# Side-chain changes in a nanobody against a TipAS domain

A tryptophan set in a helix, with phenylalanines for company, marks the site studied here on the TipAS antibiotic-recognition domain protein of Terricaulis silvestris. Every structure and outcome described below was computed, and none was measured.

Target sequence: MSGGQARLMALVEKNYTAEQRQKMQQLPRQEELRINAGWDSLFEDIAKLGPDPDTRSAKAQELGKRAHALLKDFSQGDAGIFTSAVAMNRDIARDPDLARLRGQEYWPFIDKVLTDLKLIDRA

Starting nanobody: QVQLQESGGGLVQAGGSLRLSCAASGNIDSNNSMGWYRQAPGKEREFVASITWDGSTEYADSVKGRFTISRDNAKNTVYLQMNSLKPEDTAVYYCAVLNEDLAFPGPLLFYWGQGTQVTVSS

Structure prediction before any mutation:
Amino acid sequence: MSGGQARLMALVEKNYTAEQRQKMQQLPRQEELRINAGWDSLFEDIAKLGPDPDTRSAKAQELGKRAHALLKDFSQGDAGIFTSAVAMNRDIARDPDLARLRGQEYWPFIDKVLTDLKLIDRA
Amino acid sequence: QVQLQESGGGLVQAGGSLRLSCAASGNIDSNNSMGWYRQAPGKEREFVASITWDGSTEYADSVKGRFTISRDNAKNTVYLQMNSLKPEDTAVYYCAVLNEDLAFPGPLLFYWGQGTQVTVSS
């Protein structure tokens, strides 16, 4: 990941306020681990849909709602942090050097499903 | 929770040297990246240097050749050797940790220290 931390930090400063970053540091370790395990399980289930999955299917909507819950848990219920987290993931997905991060390949699917469900704003 | 404690800051004459240390405690994944950032009064925080668990490093152009980042994985401690210090290096220096095993597209978590003051007099 050489070179990646500086670019990730620049995106963090772009997308999160100082107050939001301070609150994010308060996330308990057990909750962090649970959220990360949830994302891993979700990625496995998205992968089972195969290439070019139908974002409108009942299964896609179920997976999208799981992603939404994980984002809400990460944000600790703070709507601003939630919005910032969505923006952060969109920026990472568009960055050719950061696109190799684990799970990044699934963000376009998640983004489309959540947008279609009106759980996040269009990009 | 992850806690970061910086030390080694202080007042030094231009041309001098300082060595910063940052010990991380708490439940830290073994696959982490550590780094140093700085913020001068009235300016935005800027990247200084980073080092991955496997030893890959990155430096801001303004410090290349003068600063060296290193780490001791057994102690979860990162160091910044600062040589040939200039007045423009005056800032609060912050340690940061990024757990690289955190799921993505989930949010990335940086953990920050409270900072240590470095003052370089002319």
């Amino acid at each position: 990941m050489s070179g990646g931390q500086a670019r990730l930090m620049a995106l963090v400063e772009k997308n999160y306020t100082a107050e939001q970053r301070q609150k994010m540091q308060q996330l308990p370790r057990q909750e962090e681990l649970r959220i990360n395990a949830g994302w891993d399980s979700l990625f496995e289930d998205i992968a089972k849909l195969g290439p070019d999955p139908d974002t409108r299917s009942a299964k896609a909507q179920e997976l999208g709602k799981r992603a939404h819950a994980l984002l809400k848990d990460f944000s600790q219920g703070d709507a601003g942090i939630f919005t910032s987290a969505v923006a952060m993931n969109r920026d990472i997905a568009r960055d050719p050097d950061l696109a190799r991060l684990r799970g990044q390949e699934y963000w376009p699917f998640i983004d489309k499903v959540l947008t279609d469900l009106k759980l996040i704003d269009r990009a | 929770q992850v806690q970061l404690q910086e030390s080694g800051g202080g007042l030094v004459q231009a041309g001098g040297s300082l060595r910063l240390s940052c010990a991380a405690s708490g439940n830290i994944d073994s696959n982490n990246s550590m780094g140093w950032y700085r913020q001068a009064p009235g300016k935005e925080r800027e990247f200084v240097a980073s080092i991955t668990w496997d030893g890959s490093t990155e430096y801001a152009d303004s410090v290349k050749g003068r600063f060296t980042i290193s780490r001791d994985n057994a102690k979860n401690t990162v160091y910044l050797q600062m040589n040939s210090l200039k007045p423009e290096d005056t800032a609060v220096y912050y340690c940061a940790v990024l757990n690289e095993d955190l799921a993505f597209p989930g949010p990335l978590l940086f953990y920050w220290g409270q900072g240590t003051q470095v003052t370089v007099s002319s």

Each chain is numbered sequentially, without an antibody scheme, and all changes were made in the binder. Each design was compared with its parent, the best design up to that point.

At the start, the binder's CDR3 placed P105 against target W39 and F43, and F104 against target N89, I92, L101 and Q104. Binder F110 and the framework residues Y37, F47 and W112 lay along the target's N-terminal helix.

## 1. Positions 34 and 104

Changing M to I at position 34 in CDR1 and F to I at position 104 in CDR3 was predicted to be harmful. M34 had only grazed target Q5, whereas F104 had been well packed. The new complex could not be modelled reliably, leaving the cause unresolved.

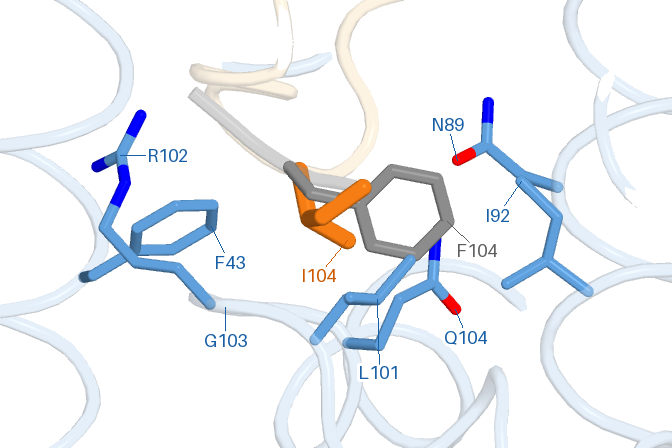
F to I at position 104 near target N89, I92 and L101, with the old side chain gray, the new one orange and target residues blue. These views use one predicted model apiece and draw its polar contacts as dashes; the text counts only contacts that most of the models share.

## 2. Positions 103 and 105

Two CDR3 changes, A to S at position 103 and P to L at position 105, were predicted to be very helpful, and this design became the parent. Where A103 had brushed target R102, S103 hydrogen-bonded to that residue's backbone, met target F43, and bonded through its own backbone to target N36. L105 rested on target E32 and F74, while binder F104 took over the proline's contact with target W39.

The pose shifted, and binder D29 lost its salt bridge to target R29. Removing proline may have let the loop settle differently, although neither change was tested alone.

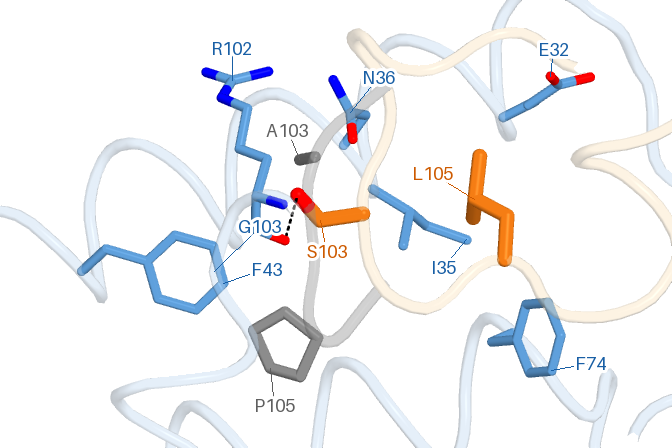
P to L at position 105 and A to S at position 103 near target N36, F43 and F74, with the old binder laid onto the new pose.

## 3. Positions 33, 34 and 98

Together, S to E at position 33, M to G at position 34 (both CDR1) and L to Y at position 98 (CDR3) were predicted to be very harmful. E33 and G34 scarcely reached target Q5, with which S33 had formed a hydrogen bond. Y98 kept leucine's contacts with target Q5 and L8. Binder S103 lost target N36 and F43, but no single change could be blamed.

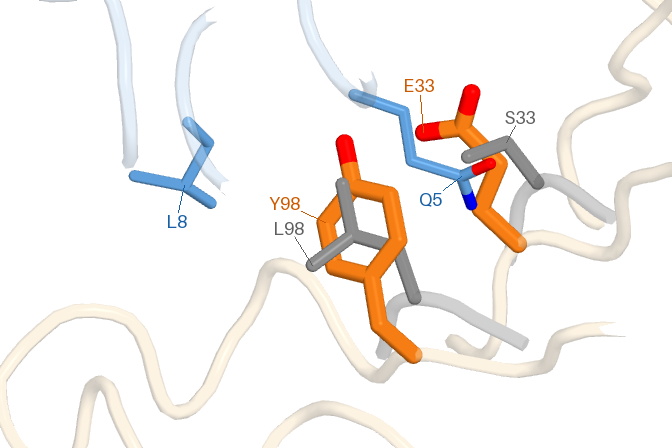
L to Y at position 98 and S to E at position 33, with target Q5 and L8.

## 4. Position 104

On its own, F to M at position 104 was predicted to be harmful. The ring had lain among target W39, F43, N89, G103, Q104 and W107. Methionine retained only target Q104, adding a backbone hydrogen bond to it. A flexible chain was apparently a poor substitute for a flat ring among aromatic neighbours.

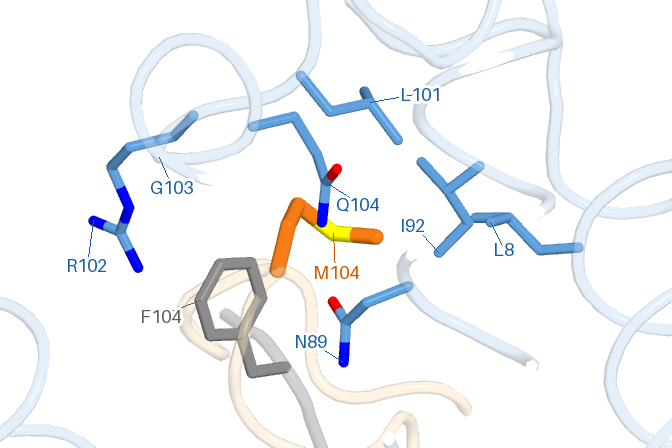
F to M at position 104, with target N89, I92 and Q104.

## 5. Position 104

The change of F to V at position 104 was predicted to be severely harmful. Valine met only target R102, and binder S103 lost its contacts with target N36 and F43. Although hydrophobic, valine was probably too short to reach the aromatic cluster.

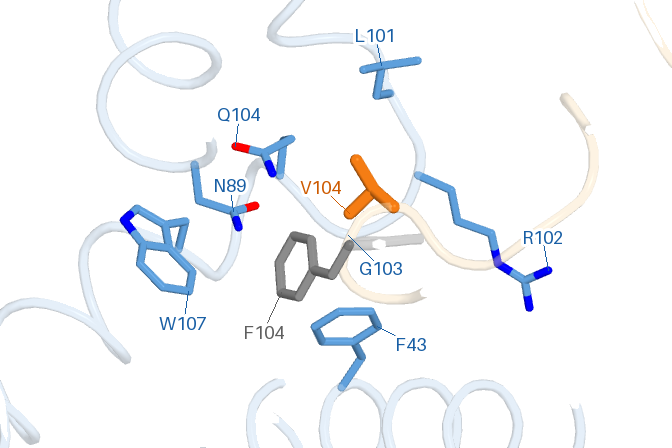
F to V at position 104, with target F43, R102 and W107.

## 6. Positions 98 and 109

In CDR3, L to Y at position 98 with L to A at position 109 was predicted to be helpful, and both were carried forward. Y98 lay against target Q5 and L8 as leucine had, and A109 gave up a marginal contact with target L8.

Binder S103 traded target N36, F43 and R102 for a hydrogen bond to target Q104, while binder E100 gained target L101 and binder P107 gained target M24. The benefit may have come from this rearrangement of the loop.

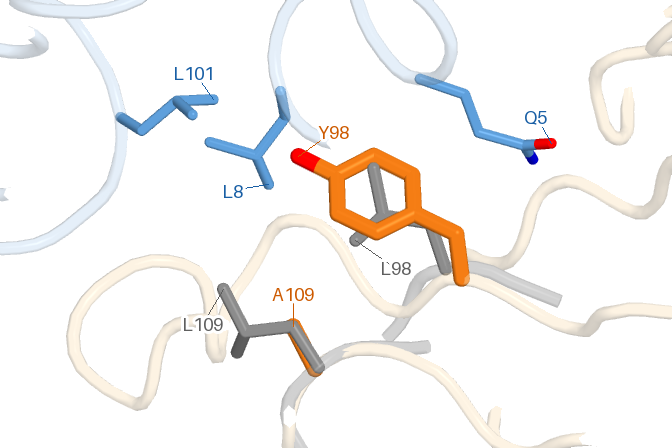
L to Y at position 98 and L to A at position 109, with target Q5, L8 and L101.

## 7. Position 34

Changing M to G at position 34 was predicted to be harmless but no improvement, so the parent stood. Both residues merely skimmed target Q5. Binder S33 gained a backbone hydrogen bond to target Q5, perhaps offsetting the contacts lost by binder L108 and Y111 with target F74 and R29, respectively.

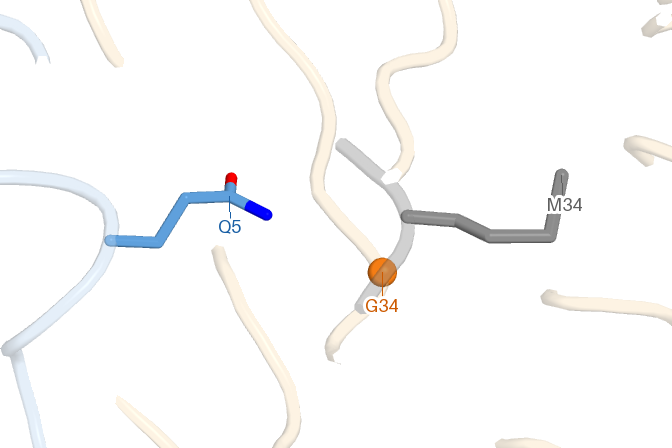
M to G at position 34, beside target Q5.

## 8. Positions 52, 56 and 105

The combination of T to H at position 52, S to W at position 56 (both CDR2) and L to Q at position 105 was predicted to be very harmful. H52 and W56 gained packing against target S2 and M1. Q105 hydrogen-bonded to the backbone of target E32 but lacked leucine's contact with target F74, and binder Y37 lost its hydrogen bond to target Q5. A polar amide may have suited the aromatic surface poorly, though its effect was not isolated.

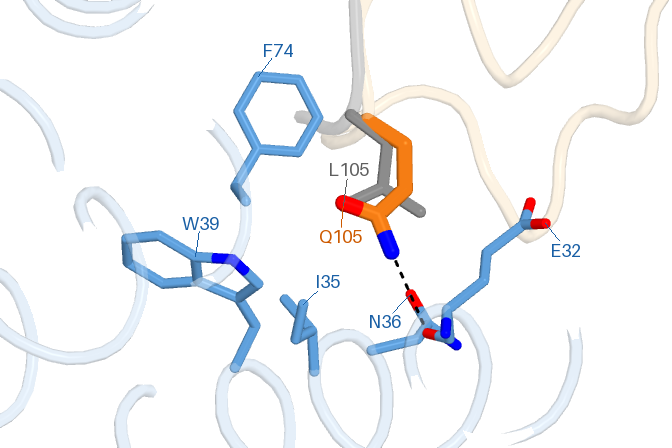
L to Q at position 105, with target E32, W39 and F74.

## 9. Position 106

A single CDR3 change, G to L at position 106, was predicted to be severely harmful. Glycine had lightly touched target V12 and M88, and with leucine no dependable placement emerged. The loop may have needed glycine's small size or backbone freedom.

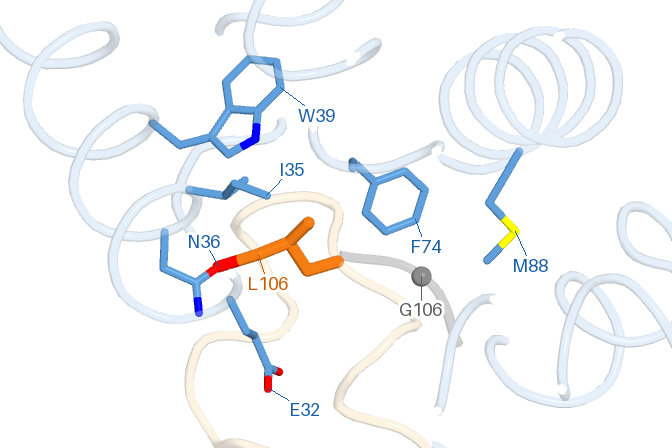
G to L at position 106, with target W39, F74 and M88.

## 10. Position 104

The change of F to Y at position 104 was predicted to be harmless, roughly matching the parent, and was not kept. Tyrosine held target W39 and F43 and exchanged the remaining packing for a hydrogen bond to target R102. This suggested that the aromatic ring was the important feature.

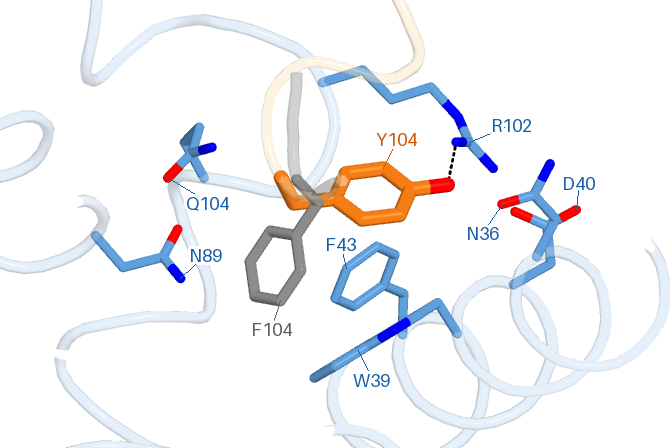
F to Y at position 104, with target W39, F43 and R102.

## 11. Position 33

Made alone, S to E at position 33 was predicted to be helpful and entered the parent. Serine had by now only a glancing contact with target Q5, whereas the longer glutamate lay against it. Binder L108 also gained target E32. Each change from design 3 had now been tolerated in another setting, so their effects apparently depended on the surrounding sequence.

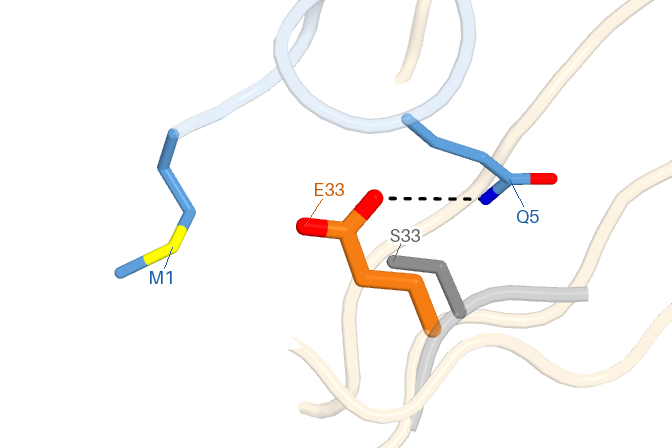
S to E at position 33, with target M1 and Q5.

## 12. Positions 104 and 108

Pairing F to N at position 104 with L to Y at position 108 in CDR3 was predicted to be very harmful. F104 had occupied the aromatic cluster, and L108 had covered target M24, E32 and F74. No trustworthy pose resulted. Losing the ring was a plausible cause, but the bulkier Y108 may have contributed.

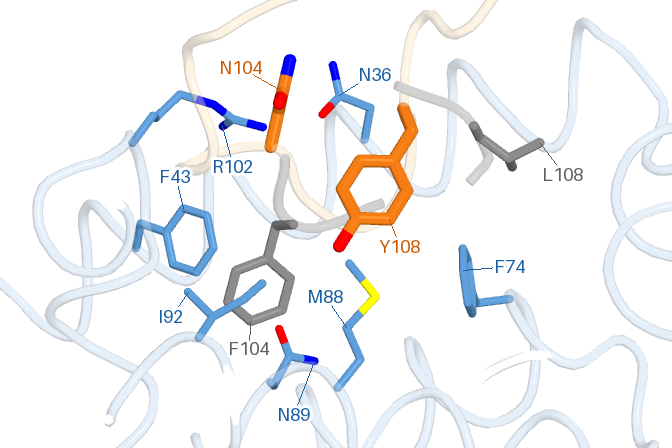
F to N at position 104 and L to Y at position 108, laid onto the earlier pose near target F43, F74 and N89.

## 13. Position 32

In CDR1, N to Y at position 32 was predicted to be neutral and was not retained. Neither residue made lasting contact with the target, which probably explained the indifference.

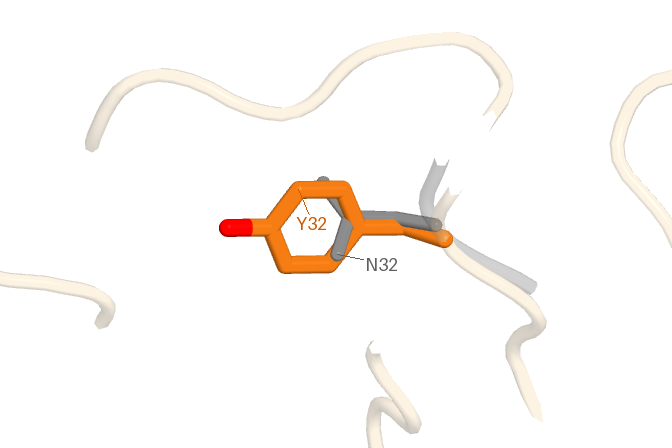
N to Y at position 32, with no target residue close enough to draw.

## 14. Position 111

Changing Y to D at position 111, at the end of CDR3, was predicted to be harmless, without displacing the parent. Tyrosine had only grazed target R29 and E32, and aspartate found no stable partner, so there seemed little to lose.

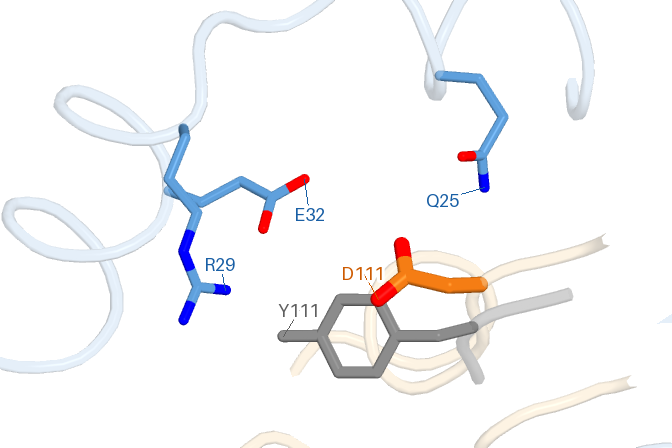
Y to D at position 111, with target Q25, R29 and E32.

## 15. Positions 50, 106 and 111

Combined, S to G at position 50 in CDR2, G to R at position 106 and Y to N at position 111 were predicted to be severely harmful. All the old residues had made only faint contacts, and the design could not be placed with confidence. Design 9 made the loss of G106 the likeliest explanation, without proving it.

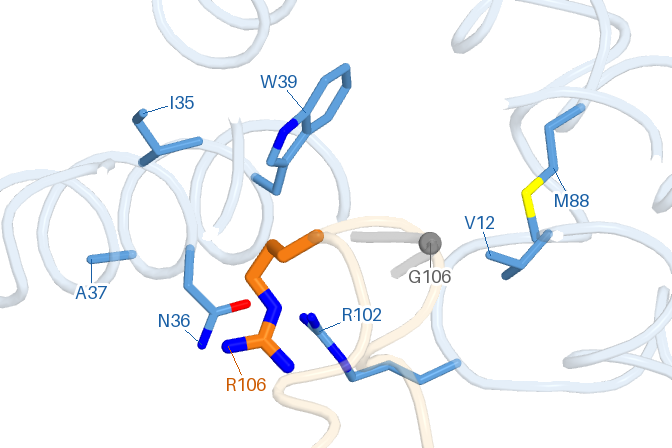
G to R at position 106, laid onto the earlier pose near target V12, W39 and M88.

## 16. Positions 102 and 110

The CDR3 changes L to M at position 102 and F to M at position 110 were predicted to be harmful. M102 met target N36 more fully than leucine had. However, F110 had spanned target Q5, L8 and M9, and M110 reached only the last. Binder S103 also lost target L8. Poorer coverage of this helix may have outweighed the gain.

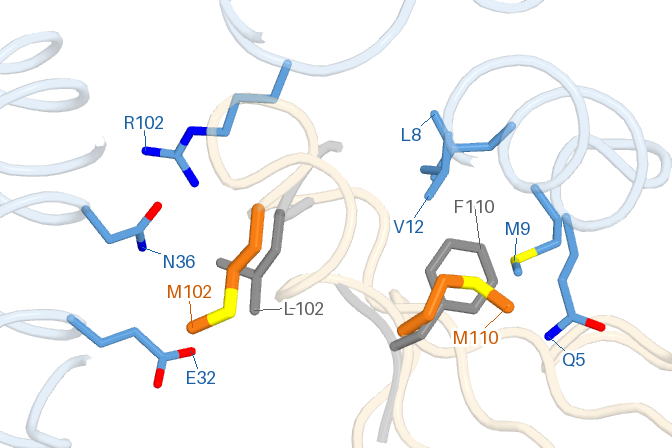
F to M at position 110 and L to M at position 102, with target Q5, L8, M9 and N36.

## 17. Positions 53, 98 and 111

Together, W to R at position 53 in CDR2, Y to S at position 98 and Y to D at position 111 were predicted to be helpful, and all were kept. S98 lost tyrosine's contact with target L8 but added a hydrogen bond to target Q5, as did the backbone of binder E33. Binder L108 exchanged target F74 for L27.

Position 53 had no persistent contact before or after, and D111 gave up only faint ones. A small hydroxyl side chain may have suited the amide of target Q5, though S98 was never tested alone.

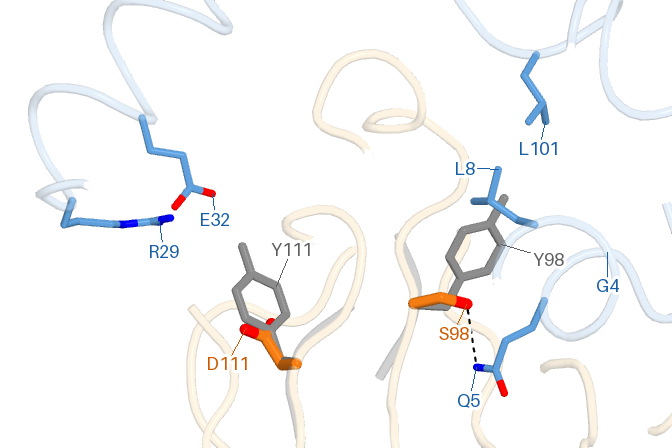
Y to S at position 98 and Y to D at position 111, with target Q5, L8, R29 and E32.

## The final design and what the target favors

Design 17 was the best overall, predicted to be far better than the start, with a confidently modelled interface. It carried E33, R53, S98, S103, L105, A109 and D111.

Final sequence: QVQLQESGGGLVQAGGSLRLSCAASGNIDSNNEMGWYRQAPGKEREFVASITRDGSTEYADSVKGRFTISRDNAKNTVYLQMNSLKPEDTAVYYCAVSNEDLSFLGPLAFDWGQGTQVTVSS

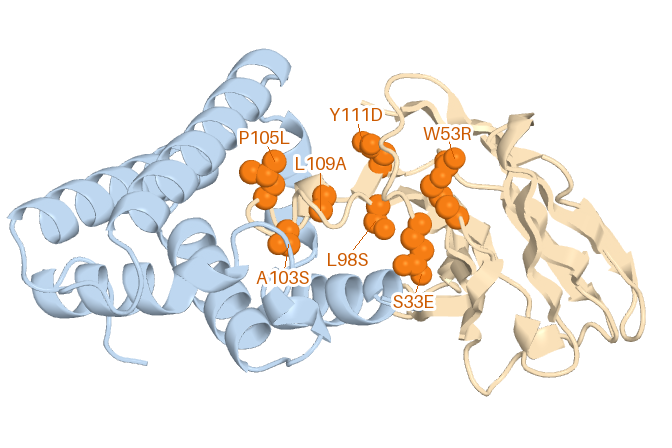
The whole final complex, with the target pale blue, the binder pale orange and side chains that differ from the start as orange spheres.

The predictions favored an interface carried largely by CDR3. They called for an aromatic ring, F or Y, at binder position 104 against target W39 and F43, and for glycine at position 106. The best design also set L105 against target F74, L108 against target M24 and L27, and a small polar S103 within hydrogen-bonding reach of target Q104, although these positions were varied only in combinations.

Along the target's N-terminal helix, the favored arrangement kept binder F110 across target Q5, L8 and M9, and surrounded target Q5 with hydrogen bonds from binder E33, Y37 and S98. Binder positions 32, 34 and 111 each tolerated a change. The predictions argued against non-aromatic residues at position 104 and bulky ones at 106 and, less directly, against a polar residue at 105 or the loss of the ring at 110.